# A nanobody against a bacterial flavin reductase-like protein

A loop tryptophan offers its broad indole ring at this site on the target, a bacterial protein with a flavin reductase-like domain. The site also includes a helical stretch bearing lysines and a tyrosine, and a loop carrying arginines.

Target sequence: MDHATTYLTKVDINSLQFNPCIEIGRNWMLITGGSPDAWNTMTASWGGMGHLWNKDVCFIFVRRNRHTWKFIQEGELFALSFFDASWKKALAYCGSVSGRDVDKTVETGLQPLALPGGSVTFRQARLVVECRKLYTGQIAPEGFLDPSLLDFYPEKQWHDMYVGEIIGLFSGRTE

Starting nanobody: QVQLVESGGGLVQPGRSLRLSCAASGYIFEGALLAWYRQAPGKQRELVASIYDEDFINYADSVKGRFTISRDNGKNTVYLQMNSLKPEDTAVYYCNVPLEEYWGQGTQVTVSS

Co-folded model of the target and the binder:
């Protein structure tokens, strides 16, 4: 696996222009768990970025039935990868199949890269956020103040939530 | 409130056809990844087909050449045309928006002589 620093440039969070509602909710991202030796990725449109415990953090939400869940739960790191519109079909593919059943890199042409922290991203990414897990929780049934949101959980398959400290931020070489 | 409502299921003989429809309320399908899944008794729910746009459509190997997924954004509806049906296609079929994790209630398809 090639190293991310060959193709991506480390950037400062102070220069970042990032609307999470658009970048995550409308443009989507890949959430990648594991290490260069054993990793898995999934497309996500739920998540966030913010500031908590005096750290810059990301919030991700993963159901336990997703194949990527095990890689996120058992590892110390995860990575968020964002792409321009020309890669939207690859994200749609990654969102419609399981990494248990197919090699998503072969089917999409995404080239995996090893991040400096020990996680995985892709050469084609426009923006990469490498995170170290700080906290895990769950969207618990007792917390729903709007009961209509329970319609997302007809089989009680609650999302695990992970809070990750941003330890690296990288952009494609398009300065 | 988002609702996905499947219709068009039923009992049919092998070799026949069915067309499933899924209409959404409270959610706009245009621009979304849409999918059909199925679950046979005692088996895990499996992807049957997915569609992003007319240039990106995926099928499970077991249904390629027999099933066709399509969408009509004007009617906020996704379709599954199922031709040359086999007994092994017997399942509950679910409409799904994978990235938003919305699911329909399902429609039963039974292929039996």
């Amino acid at each position: 696996m090639d190293h991310a620093t060959t193709y991506l440039t480390k950037v400062d969070i102070n220069s970042l222009q990032f609307n999470p509602c658009i970048e995550i909710g409308r443009n989507w991202m890949l959430i990648t768990g594991g290490s260069p030796d054993a990793w898995n990725t999934m497309t996500a449109s739920w998540g966030g970025m913010g500031h908590l415990w005096n750290k810059d953090v990301c919030f991700i939400f993963v159901r336990r039935n997703r194949h990527t869940w095990k890689f996120i739960q058992e590892g110390e790191l995860f990575a968020l990868s964002f792409f321009d519109a020309s890669w939207k079909k690859a994200l749609a593919y990654c969102g419609s199949v399981s990494g248990r059943d197919v090699d998503k890199t072969v089917e999409t042409g995404l080239q995996p890269l090893a991040l400096p922290g020990g996680s995985v991203t892709f050469r084609q990414a426009r923006l990469v956020v490498e995170c170290r897990k700080l906290y895990t929780g769950q969207i618990a049934p007792e917390g729903f103040l709007d009961p209509s949101l329970l319609d997302f959980y007809p089989e009680k398959q609650w999302h695990d939530m992970y809070v990750g400290e941003i330890i690296g931020l990288f952009s494609g070489r398009t300065e | 409130q988002v609702q996905l409502v499947e219709s068009g299921g039923g009992l049919v003989q092998p070799g026949r056809s069915l067309r499933l429809s899924c209409a959404a309320s409270g959610y706009i399908f245009e621009g979304a990844l849409l999918a059909w899944y199925r679950q046979a008794p005692g088996k895990q729910r499996e992807l049957v087909a997915s569609i992003y746009d007319e240039d990106f459509i995926n099928y499970a190997d077991s249904v390629k050449g027999r099933f066709t997924i399509s969408r009509d954004n004007g009617k906020n509806t996704v379709y599954l045309q199922m031709n040359s049906l086999k007994p092994e296609d017997t399942a509950v079929y679910y409409c799904n928006v994978p990235l938003e994790e919305y699911w329909g209630q399902g429609t039963q398809v039974t292929v039996s002589s």

The structures and effects on binding described here are a prediction model's presumably reasonable guesses, and none has been measured. Residues are numbered sequentially along each chain, without an antibody numbering scheme. All mutations are in the nanobody, and each mutant is compared with the parent sequence, the best design up to that point.

## L99→Y + E101→Y

In CDR3, L99 rests against the target's W28 and T43, and its backbone hydrogen-bonds to S45. Its neighbor E101 forms salt bridges with target R63 and R66. Making both tyrosine is predicted to diminish binding.

The mutant has no reliable docked structure. Lost charge pairing or crowding near W28 could be responsible.

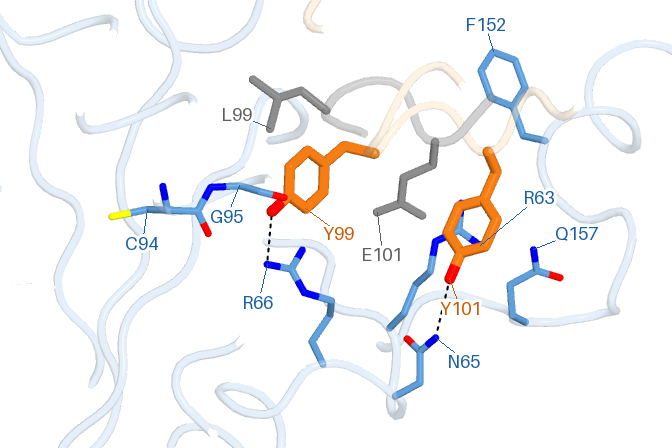
L99→Y + E101→Y near target R63, R66 and F152, with old side chains gray, new ones orange and target residues blue. Only one of the repeated predictions is pictured each time, with dashes for its possible hydrogen bonds; the text goes by what most predictions agree on, which may be fewer bonds.

## L33→F + E101→L

L33, in CDR1, touches the target's A92, while E101 pairs with the arginines. With phenylalanine and leucine in their places, predicted affinity falls.

The binding mode is again uncertain. Leucine cannot balance a positive charge, and phenylalanine may be too large for the space beside A92.

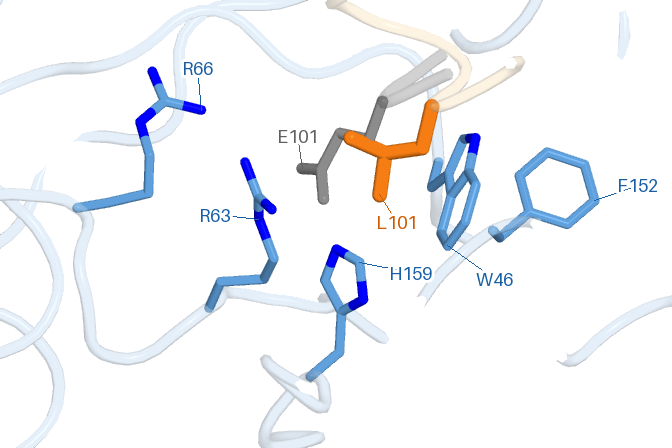
E101→L with target W46, R63, R66 and F152.

## Y102→E

The CDR3 residue Y102 lies against the target's F152. The glutamate mutant ranks about level with the parent sequence, which is kept.

E102 still touches F152, suggesting that an aromatic partner adds little here.

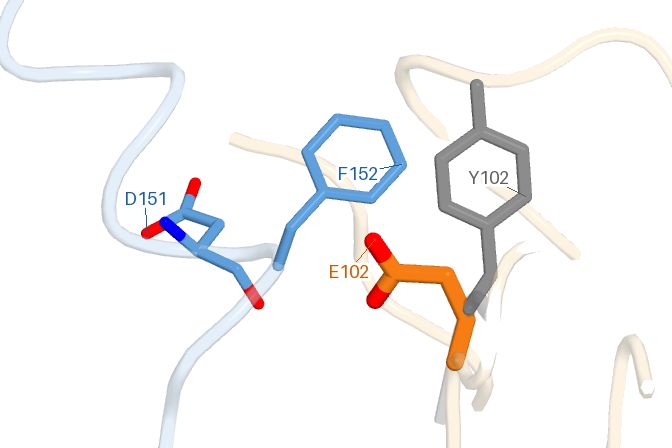
Y102→E beside target D151 and F152.

## L33→S + S50→Q

L33 contacts target A92, and S50 in CDR2 only grazes target S96. This pair of mutations comes out behind in the prediction.

No dependable complex emerges. Serine removes nonpolar surface at 33, while glutamine adds length at 50, and either might spoil the fit.

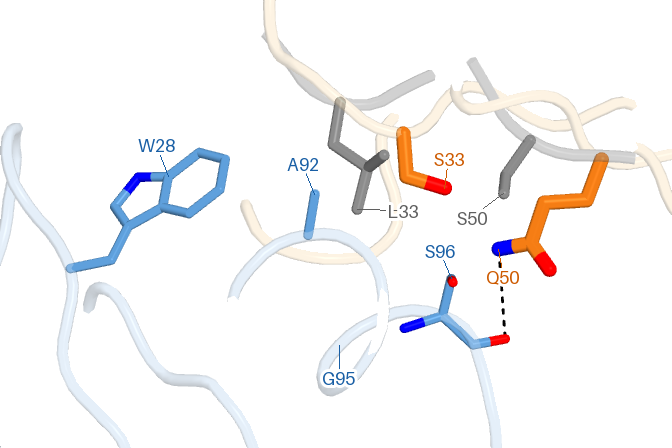
L33→S + S50→Q facing target W28, A92, G95 and S96.

## N58→Y

N58, in CDR2, sits against the target's Y93. Tyrosine here is predicted to boost binding, and the mutant becomes the parent sequence.

Y58 keeps the Y93 contact and also reaches target V97. Its ring probably covers this hydrophobic patch better than a short, polar amide can.

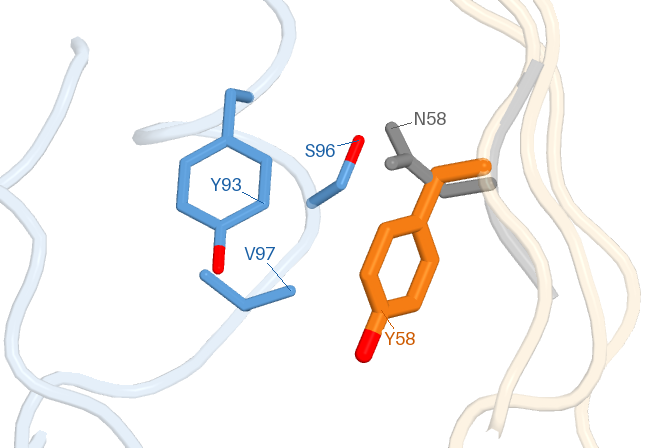
N58→Y with target Y93, S96 and V97.

## A32→S + E54→D

Neither A32 in CDR1 nor E54 in CDR2 has a persistent contact with the target. Together, these conservative mutations are computed to be favorable, and both are carried forward.

S32 and D54 make no lasting contact either, and the nanobody's E100 loses a hydrogen bond to target W46. The contacts do not explain the gain.

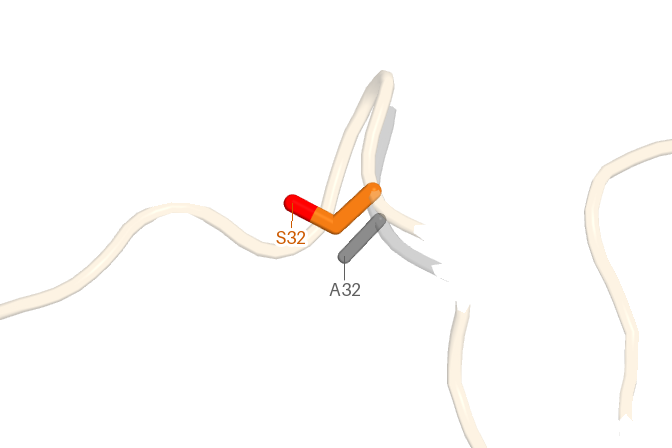
A32→S, with no target residue near enough to be drawn.

## D55→P + F56→W

In CDR2, D55 forms a salt bridge with target K89, and F56 spreads across K89, A92 and Y93. Predicted affinity falls sharply with proline and tryptophan at these positions.

P55 hardly reaches K89, and W56 touches K89 but loses A92 and Y93. The larger ring may sit poorly on the helix, or proline may distort the loop that presents it.

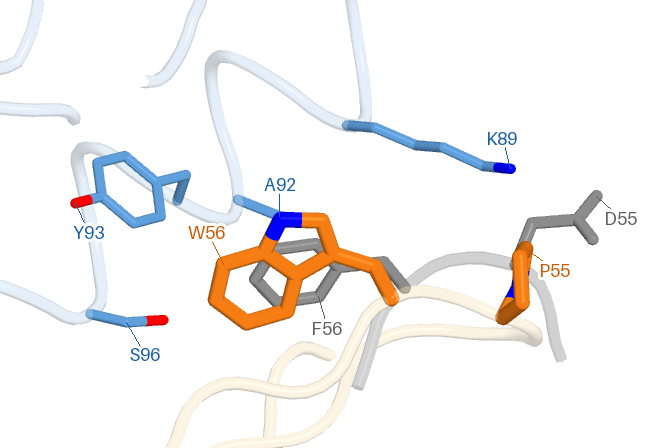
D55→P + F56→W against target K89, A92 and Y93.

## L33→Q + E101→W

In the current parent sequence, L33 touches target A92 and G95, and E101 adds a hydrogen bond with target H159 to its salt bridges. The mutant ranks far lower.

The model cannot place it with confidence. A polar amide on a nonpolar surface and a bulky, neutral ring in place of the arginines' partner are both plausible liabilities.

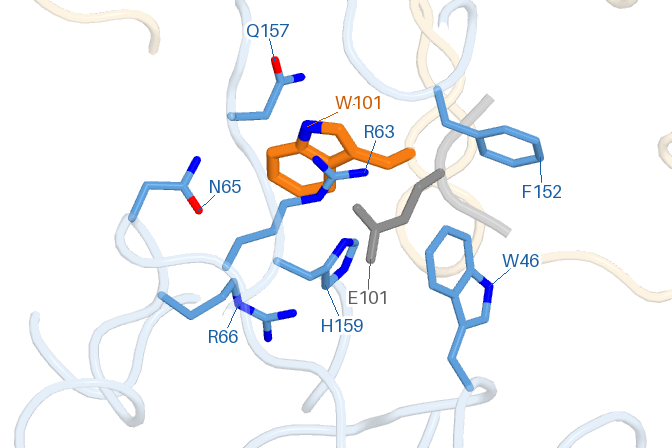
E101→W among target R63, R66, F152 and H159.

## Y58→K

Y58 covers the target's Y93 and V97. Lysine in its place is computed to be strongly unfavorable.

K58 retains only V97. Elsewhere, the nanobody's Y52 gains a contact and D53 a salt bridge with target K89, but L33 leaves target G95, and L47 and S50 lose target S96. This single mutation suggests that the ring on Y93 helps seat the neighboring residues too.

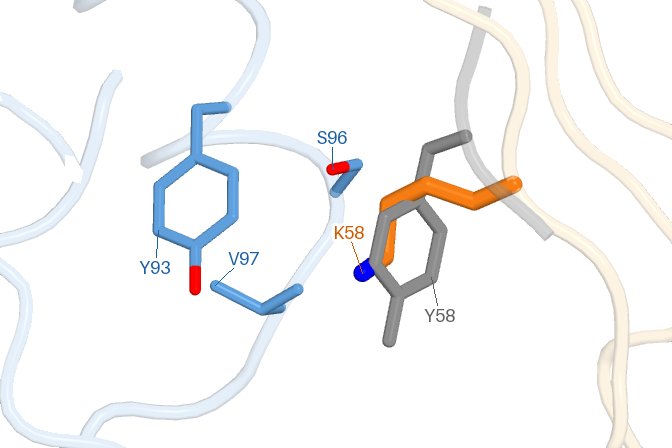
Y58→K with target Y93, S96 and V97.

## D55→S + L99→A

D55 pairs with target K89, while L99 lies on target W28 and T43 and bonds through its backbone to S45. Shortening both comes out far behind in the prediction.

No trustworthy binding mode is found. Alanine probably leaves a gap beside W28, although its effect cannot be separated from that of S55.

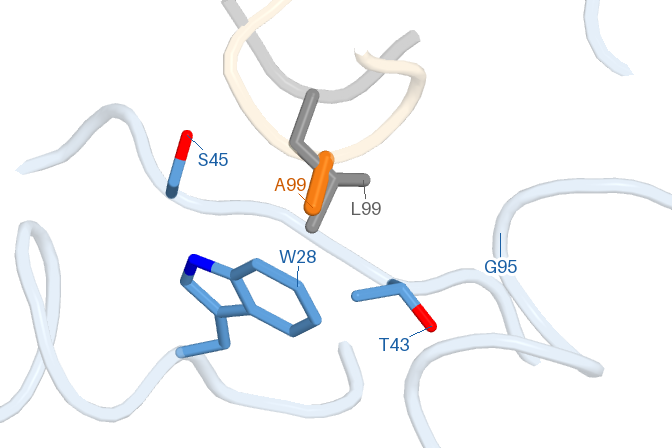
L99→A near target W28, T43 and S45.

## Y58→N + P98→G

Y58, which contacts target Y93 and V97, reverts to asparagine. P98 in CDR3, which only brushes target R66 and G95, becomes glycine. The combination is predicted to diminish binding greatly.

N58 merely skims Y93, S96 and V97, and G98 has no stable contact. The nanobody also loses D55's close fit against K89 and the hydrogen bonds from E100 to S45 and from E101 to H159. The reversal presumably gives up the earlier gain, and glycine may loosen CDR3 as well.

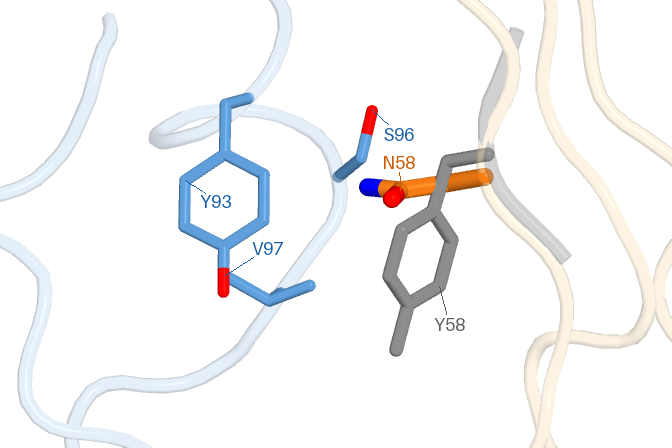
Y58→N beside target Y93, S96 and V97.

## L33→Y + F56→Y

L33 meets target A92 and G95, and F56 meets K89, A92 and Y93. With tyrosine at both, predicted affinity drops steeply.

The complex is too uncertain to read. Added bulk at 33 could crowd the helix, or the new hydroxyl at 56 could lack a partner.

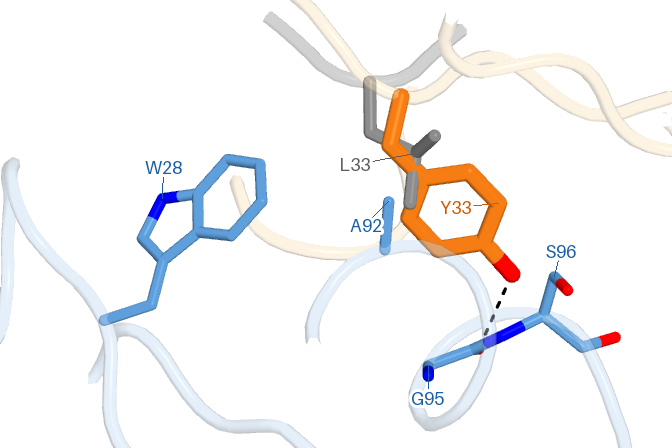
L33→Y facing target W28, A92, G95 and S96.

## D55→G + Y102→G

D55 holds its salt bridge to target K89, and Y102 leans on target F152. Removing both side chains ranks higher, so this mutant becomes the parent sequence.

G55 scarcely touches K89, and G102 makes no consistent contact. However, D54 now lies against K89, L99 fits against S45, and E100 regains its hydrogen bond to W46, while Y52 loses A92. Added flexibility may let the loops settle better, though neither glycine can be credited alone.

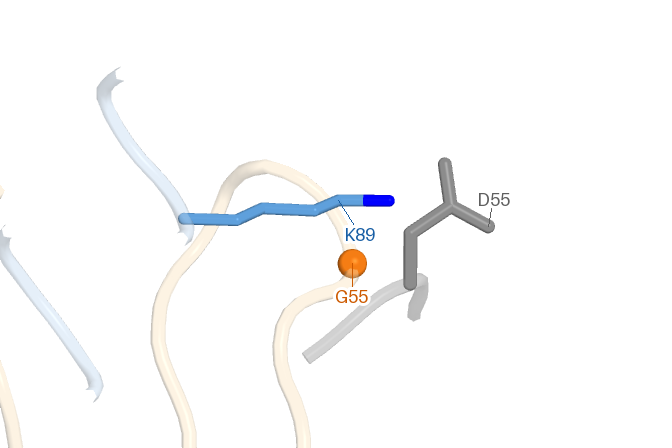
D55→G next to target K89.

## P98→I

P98 has only a glancing contact with target G95. The isoleucine mutant comes out well behind in the prediction, a large loss.

I98 just grazes G95 and S96, so the contacts say little about the cause. Proline's ring may instead hold CDR3 in a useful shape, which would also fit the result with glycine.

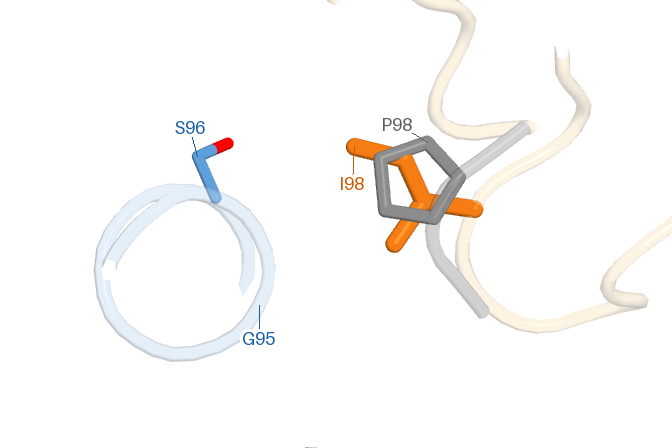
P98→I near target G95 and S96.

## D54→P + F56→P

D54 touches target K89, and F56 covers K89, A92 and Y93. Prolines at both positions are computed to be highly unfavorable.

The mutant cannot be docked convincingly. It lacks the aromatic ring on the helix, and closely spaced prolines probably reshape CDR2.

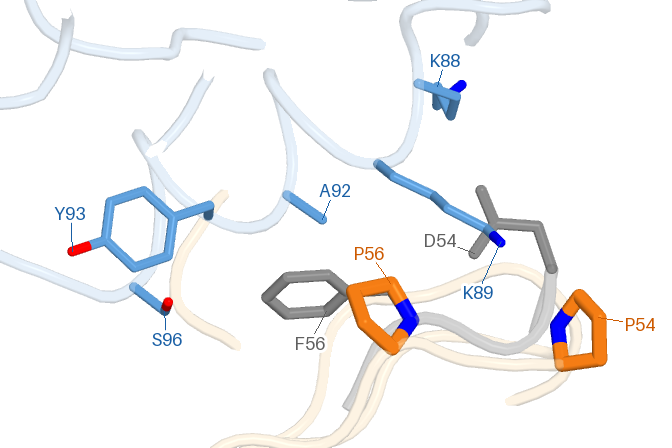
D54→P + F56→P beside target K88, K89, A92 and Y93.

## The resulting design

The best design carries A32→S + E54→D + D55→G + N58→Y + Y102→G. It ranks far above the starting nanobody, and its interface is modelled with confidence.

Final sequence: QVQLVESGGGLVQPGRSLRLSCAASGYIFEGSLLAWYRQAPGKQRELVASIYDDGFIYYADSVKGRFTISRDNGKNTVYLQMNSLKPEDTAVYYCNVPLEEGWGQGTQVTVSS

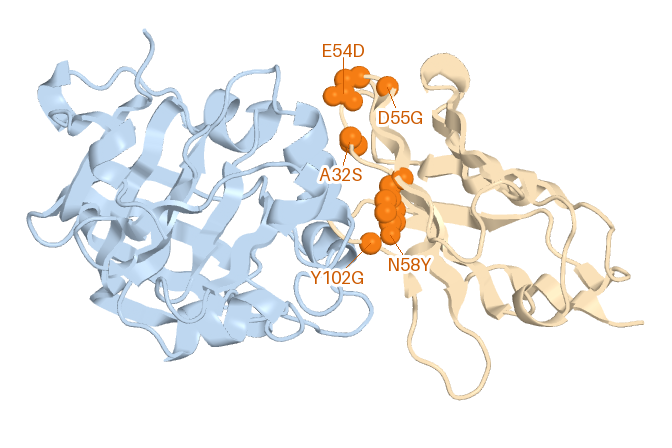
The whole final complex, with the target pale blue, the nanobody pale orange and side chains that differ from the start as orange spheres.

## What the target wants

The predictions favor aromatic side chains over the target's helical stretch: F56 on K89, A92 and Y93, and Y58 on Y93 and V97. The case for tyrosine at 58 is clearest, since single mutations support it. Target W28 is met by the nanobody's L33, Y52 and L99, while L47 and S50 engage target S96.

In CDR3, the predictions favor proline at 98 and glutamate at 101, opposite target R63 and R66, with L99 and E100 hydrogen-bonding around target S45 and W46. The salt bridge from 55 and the ring at 102 appear dispensable, at least when both become glycine.

Changes to avoid, on these predictions, are lysine at 58, isoleucine at 98, prolines within 54 to 56, and replacements for L33, F56, L99 or E101. The last two warnings rest on paired mutations, so each position's share remains uncertain.